# Fitting a nanobody to a charged, partly helical surface

How can a binder grip a surface where charged side chains lie among prolines and aromatic rings? Covering the nonpolar parts displaces water favourably, but any polar group buried with them needs a new partner. This is the problem posed by a peptidase A1 domain-containing protein from Symbiodiniaceae.

Target sequence: MCCGGALKSLVVDLQVPGREKLRLLQASALPAAGPRIKLVDPRRWGDPVKHYCAVVKMLHVGGQVVLGSQSSRPRKVLVIFDTGTTGASMTPGLYESYWRMAQNAAQTGLAWSQARKVQVAFETTSGSDVCFDMYMGRHPSYGIGLDLVTPINEMAWAGVGPSESIANYKVPGGVQFKPPFEDVMLLGLGFLVGKCIAIDTRMDQLAVIGGV

Starting nanobody: QVQLVETGGGLVQTGGSLRLSCKASGRTSDIFAVGWFRQAPGKERDFVAKIFWFSRYTTYADSVKGRFTISRDNASNMVYLLMNNLKPEDTAVYYCAAGIRDSGYGRNEEDYDYWGQGTQVTVSS

All structures and binding effects here are computed, not measured. Numbering runs sequentially along each chain, without an antibody scheme. Each step edits the baseline, the best design so far.

## Step 1

Problem: Do Phe32→Leu, Phe52→Val and Tyr57→Leu weaken or strengthen the predicted association?

Solution: They weaken it greatly, leaving no reliable binding arrangement. In the baseline, Phe32 in CDR1 touches target Glu96. In CDR2, Phe52 covers target Pro92, Gly93 and Glu96, while Tyr57 meets Pro92 and Pro151. Flat rings suit proline and exposed glycine, and smaller branched chains probably cover them less well.

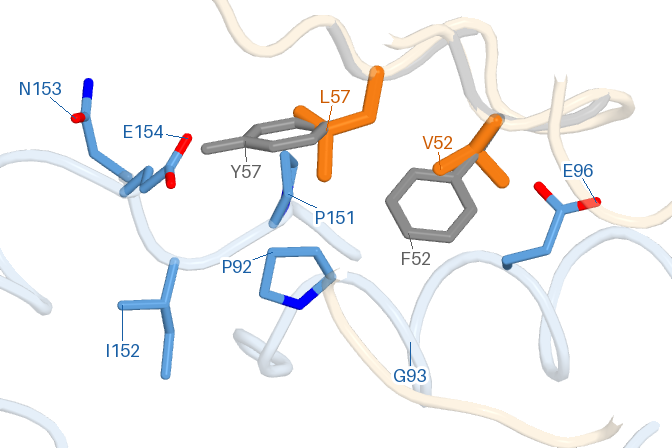
Tyr57→Leu and Phe52→Val, overlaid on the baseline pose near target Pro92, Glu96 and Pro151, with old side chains gray, new ones orange and target residues blue. Throughout, dashed lines are the polar contacts of just the one model drawn; the description keeps to bonds found in a majority of the models.

## Step 2

Problem: How does the variant with Phe52→Leu and Ser55→Asp stack up against the baseline on predicted binding?

Solution: Far behind, with no dependable pose. Ser55 in CDR2 nestles against target Tyr95 and Trp99 and hydrogen-bonds to Glu96 through both backbone and side chain. Aspartate would put negative charge beside that glutamate, while leucine removes the ring at 52. Either could be responsible.

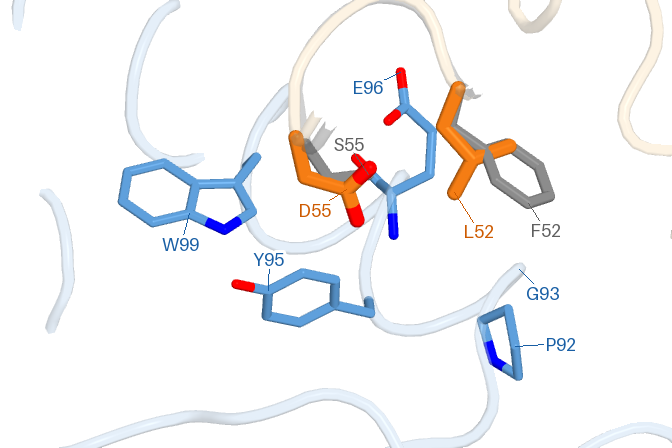
Ser55→Asp and Phe52→Leu, overlaid on the baseline pose near target Gly93, Tyr95 and Glu96.

## Step 3

Problem: Do Ser29→Asp and Tyr105→Lys strengthen the binder's predicted hold?

Solution: Yes, and both enter the baseline. In CDR3, Tyr105 has no stable contact, whereas lysine touches target Gly93 and forms salt bridges with Glu182 and Asp183. These plausibly outweigh its closeness to the target's positive Arg73 and Arg75. In CDR1, Asp29 only grazes target Arg100, losing serine's backbone hydrogen bond. Elsewhere, binder Asp102 gains a salt bridge to Arg73, and Thr59 meets target Glu164.

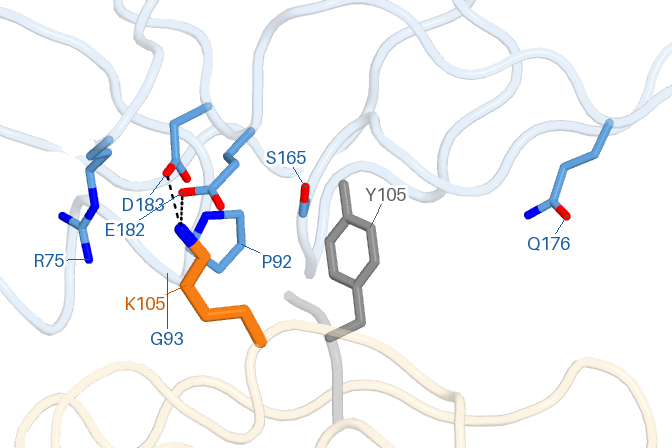
Tyr105→Lys near target Arg75, Glu182 and Asp183.

## Step 4

Problem: Characterise the predicted effect of Phe54→Tyr and Tyr57→Ala on binding.

Solution: Strongly unfavourable, and no convincing complex emerges. Phe54 in CDR2 lies against target Glu96, and tyrosine adds just a hydroxyl. Alanine is the bigger change, removing the ring that covers target Pro92 and Pro151 and the hydrogen bond to Asn153. It is the likelier cause, though unproven.

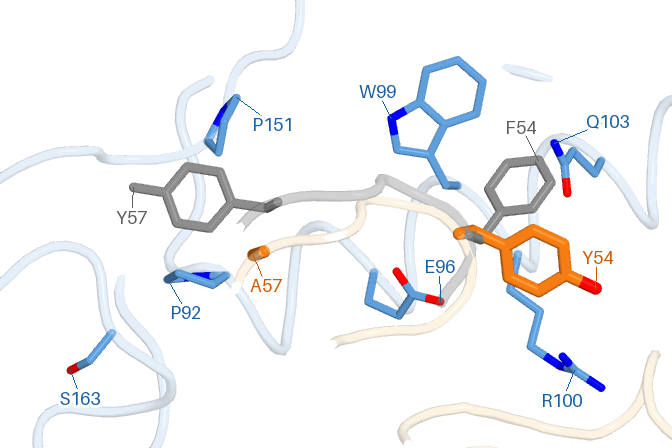
Phe54→Tyr and Tyr57→Ala near target Pro92, Glu96 and Pro151.

## Step 5

Problem: Would Phe52→Tyr and Ser55→Gly help or hurt the predicted interaction?

Solution: They hurt badly, leaving the pose uncertain. Tyrosine keeps a ring for target Pro92 and Gly93. Glycine loses the hydroxyl that bonds to Glu96 and may also loosen the loop.

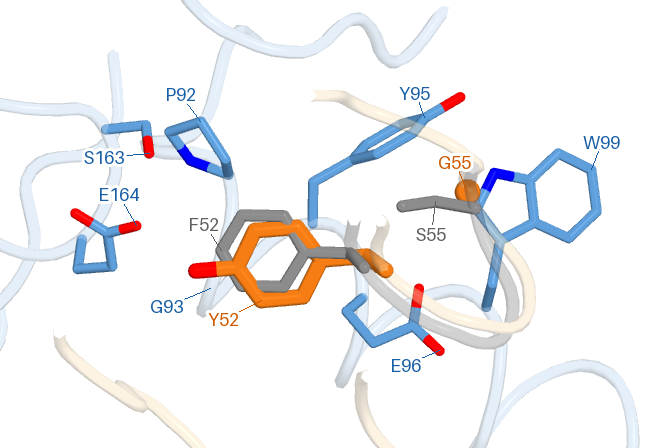
Phe52→Tyr and Ser55→Gly near target Pro92, Gly93 and Glu96.

## Step 6

Problem: Label the variant with Phe54→Trp and Tyr57→Arg as a predicted gain, loss or neutral change.

Solution: A loss. Trp54 keeps the backbone bond to target Glu96, adds one to Gln103 and reaches Trp99 and Arg100. Arg57 touches target Tyr95 and Pro151 but gives up Pro92 and Asn153. The binder shifts, parting its Phe52 from Pro92 and Gly93 and breaking Thr59's hydrogen bond to target Glu164. These losses seem to outweigh the new contacts.

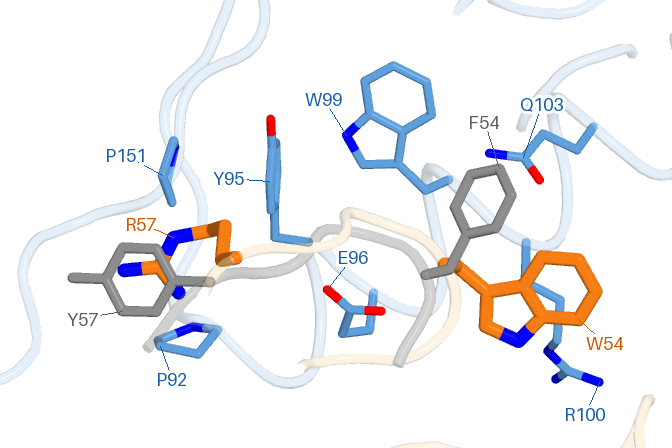
Phe54→Trp and Tyr57→Arg near target Tyr95, Trp99 and Pro151.

## Step 7

Problem: Do Phe54→Trp and Ser103→Arg weaken or strengthen the predicted association?

Solution: They strengthen it, and both are kept. Trp54 retains phenylalanine's contacts with target Glu96 and extends to Arg100, a good partner for a broad ring. Position 103 in CDR3 makes no lasting contact before or after, and binder Asp102 loses its salt bridge to target Arg75. Tryptophan is the more visible explanation for the gain, which casts suspicion on Arg57 in step 6.

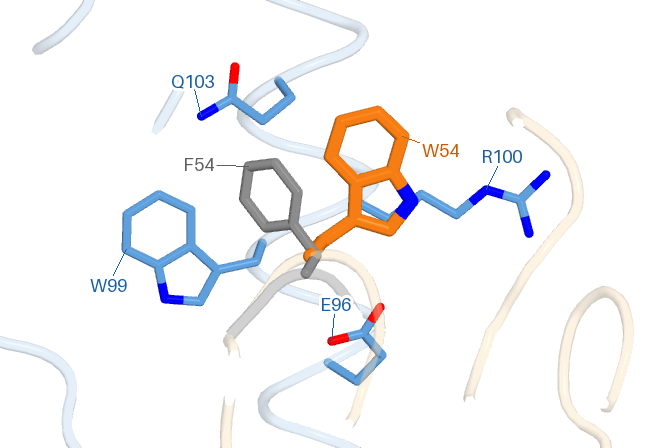
Phe54→Trp near target Glu96, Trp99 and Arg100.

## Step 8

Problem: How does the variant with Trp54→Phe and Ser55→Lys compare with the baseline on predicted binding?

Solution: It falls far behind, with no credible pose. Earlier baselines tolerate Phe54, so lysine is the main suspect. Its charge complements target Glu96, but its length may not fit serine's place beside Tyr95 and Trp99.

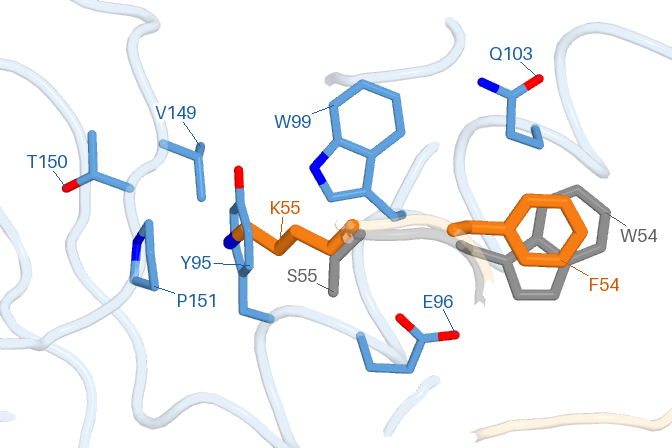
Trp54→Phe and Ser55→Lys, overlaid on the baseline pose near target Tyr95, Glu96 and Trp99.

## Step 9

Problem: Do Asp29→Glu and Tyr57→Ala strengthen the predicted hold?

Solution: No, it becomes much weaker, and the binder cannot be placed reliably. Glutamate merely lengthens a residue that brushes target Arg100. Alanine strips the ring from target Pro92, Pro151 and Asn153, and its recurrence from step 4 suggests that this cover matters.

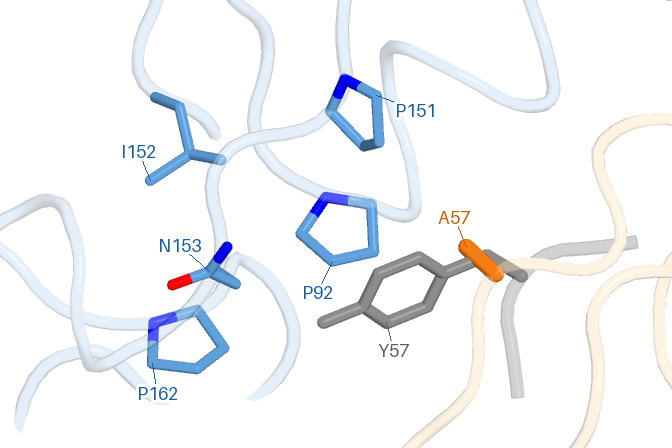
Tyr57→Ala near target Pro92, Pro151 and Asn153.

## Step 10

Problem: Characterise the predicted effect of Asp30→Trp, Ser55→Val and Arg107→Phe.

Solution: Very unfavourable, with no settled pose. The edits remove three polar links: Asp30's salt bridge from CDR1 to target Arg100, Ser55's side-chain bond to Glu96, and Arg107's salt bridge from CDR3 to Glu164. Their separate costs cannot be told apart.

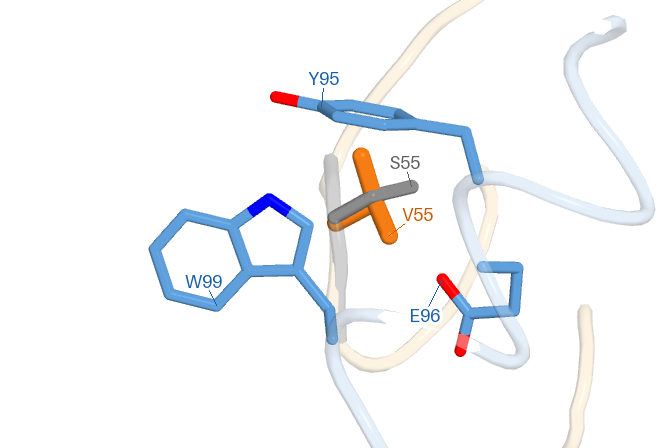
Ser55→Val, overlaid on the baseline pose near target Tyr95, Glu96 and Trp99.

## Step 11

Problem: Would Phe32→Tyr, Trp54→Lys and Tyr57→Thr help or hurt the predicted interaction?

Solution: They hurt severely, and no trustworthy arrangement remains. Tyr32 keeps a ring for target Gly93 and Glu96. Lys54, however, would replace ring contact with like charge beside target Arg100, and Thr57 is probably too short to span the target's prolines.

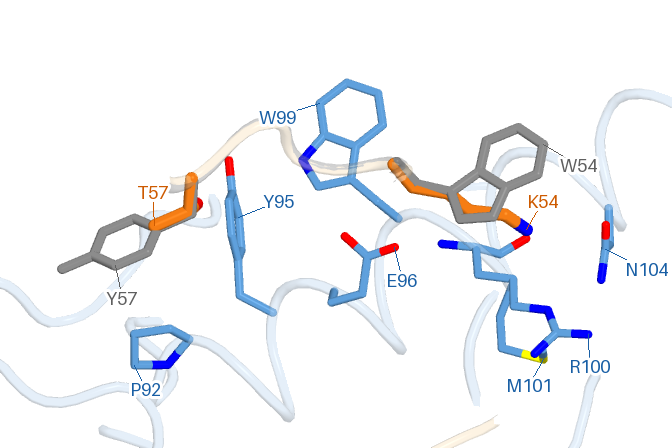
Trp54→Lys and Tyr57→Thr, overlaid on the baseline pose near target Pro92, Glu96 and Arg100.

## Step 12

Problem: Is the variant with Asp30→Phe and Ser55→Asp a predicted gain, loss or neutral change?

Solution: A large loss, without a well-defined complex. Phenylalanine cannot keep the salt bridge to target Arg100, and Asp55 again sets an acid against Glu96. Both may contribute.

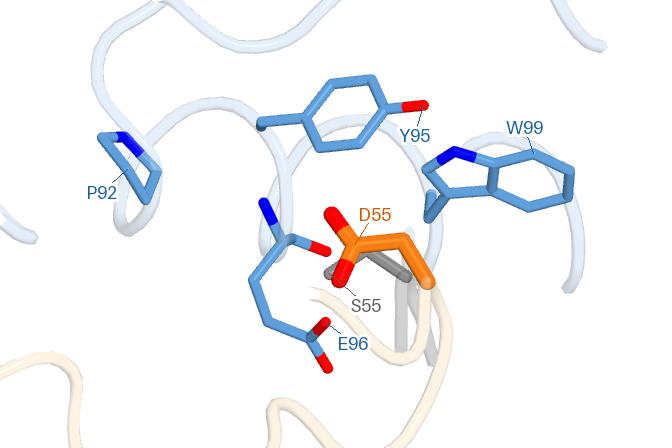
Ser55→Asp, overlaid on the baseline pose near target Tyr95, Glu96 and Trp99.

## Step 13

Problem: Do Ser55→Asn and Tyr57→Glu weaken or strengthen the predicted association?

Solution: They weaken it sharply, leaving the placement unresolved. Asparagine can donate a hydrogen bond to target Glu96 but is bulkier than serine. Glutamate offers charge where target Pro92 and Pro151 seem to want a nonpolar face.

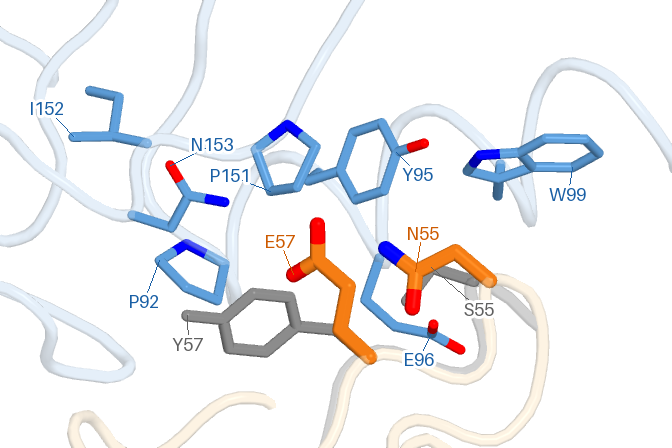
Ser55→Asn and Tyr57→Glu, overlaid on the baseline pose near target Pro92, Glu96 and Pro151.

## Step 14

Problem: How does the variant with Phe32→Arg, Phe52→Tyr and Arg107→Tyr stack up on predicted binding?

Solution: Ahead, so all three join the baseline. Arg32 still touches target Glu96 and adds hydrogen bonds to Ser97 and the Gly93 backbone, despite the like charge of nearby Arg75. Tyr52 keeps phenylalanine's cover of Pro92, Gly93 and Glu96, pointing to Gly55 as the trouble in step 5. Tyr107 trades the Glu164 salt bridge for nonpolar contact with target Ile166 and Tyr169.

The pose shifts, and binder Lys50, Thr59 and position 52 also leave Glu164. Binder Asp102 regains its salt bridge to Arg75, and Lys105 bonds to the backbone of target Glu182. No single edit can claim the gain.

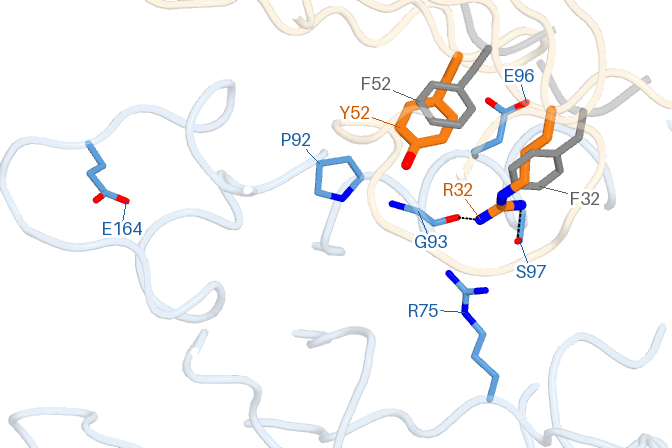
Phe32→Arg and Phe52→Tyr near target Gly93, Glu96 and Ser97.

## Step 15

Problem: Do Tyr52→Asn, Asp102→Gly and Glu109→Gln strengthen the predicted hold?

Solution: No, it is far weaker, and no clear pose is found. Asparagine removes the ring over target Pro92 and Gly93, and glycine forfeits the salt bridge to Arg75. Glu109 in CDR3 has no persistent contact, so the other two edits are likelier causes.

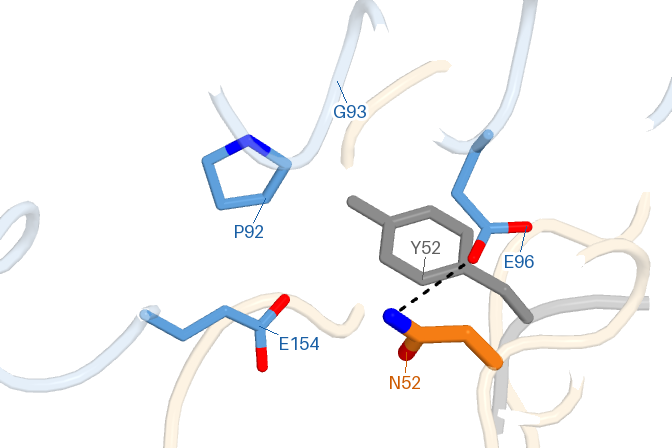
Tyr52→Asn near target Pro92, Gly93 and Glu96.

## What this target wants

The best design comes from step 14 and carries Ser29→Asp, Phe32→Arg, Phe52→Tyr, Trp in place of Phe54, Ser103→Arg, Tyr105→Lys and Arg107→Tyr. It is predicted to bind far better than the start, with moderate confidence in its interface.

Final sequence: QVQLVETGGGLVQTGGSLRLSCKASGRTDDIRAVGWFRQAPGKERDFVAKIYWWSRYTTYADSVKGRFTISRDNASNMVYLLMNNLKPEDTAVYYCAAGIRDRGKGYNEEDYDYWGQGTQVTVSS

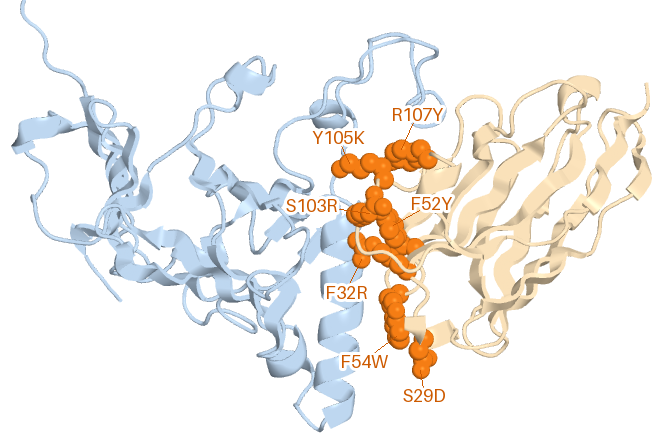
The final complex, with the target pale blue, the binder pale orange and side chains that differ from the start as orange spheres.

The predictions favour a CDR2 anchored on the target helix around Glu96, which hydrogen-bonds to the backbone of binder residues 53 to 55. They favour phenylalanine or tyrosine at 52 over target Pro92 and Gly93, tryptophan at 54 against Trp99 and Arg100, a small serine hydroxyl at 55 for Glu96, and tyrosine at 57 across Pro92 and Pro151.

Around this core, they favour Arg32 bonding to the helix, Asp102 paired with target Arg75, Lys105 near Glu182, and Tyr107 against Ile166 and Tyr169. A salt bridge to Glu164 appears dispensable.

The predictions argue against removing the rings at 52 or 57, or replacing Ser55. Every variant that does so fares worse, although edits always come in groups, so each position's role remains an inference.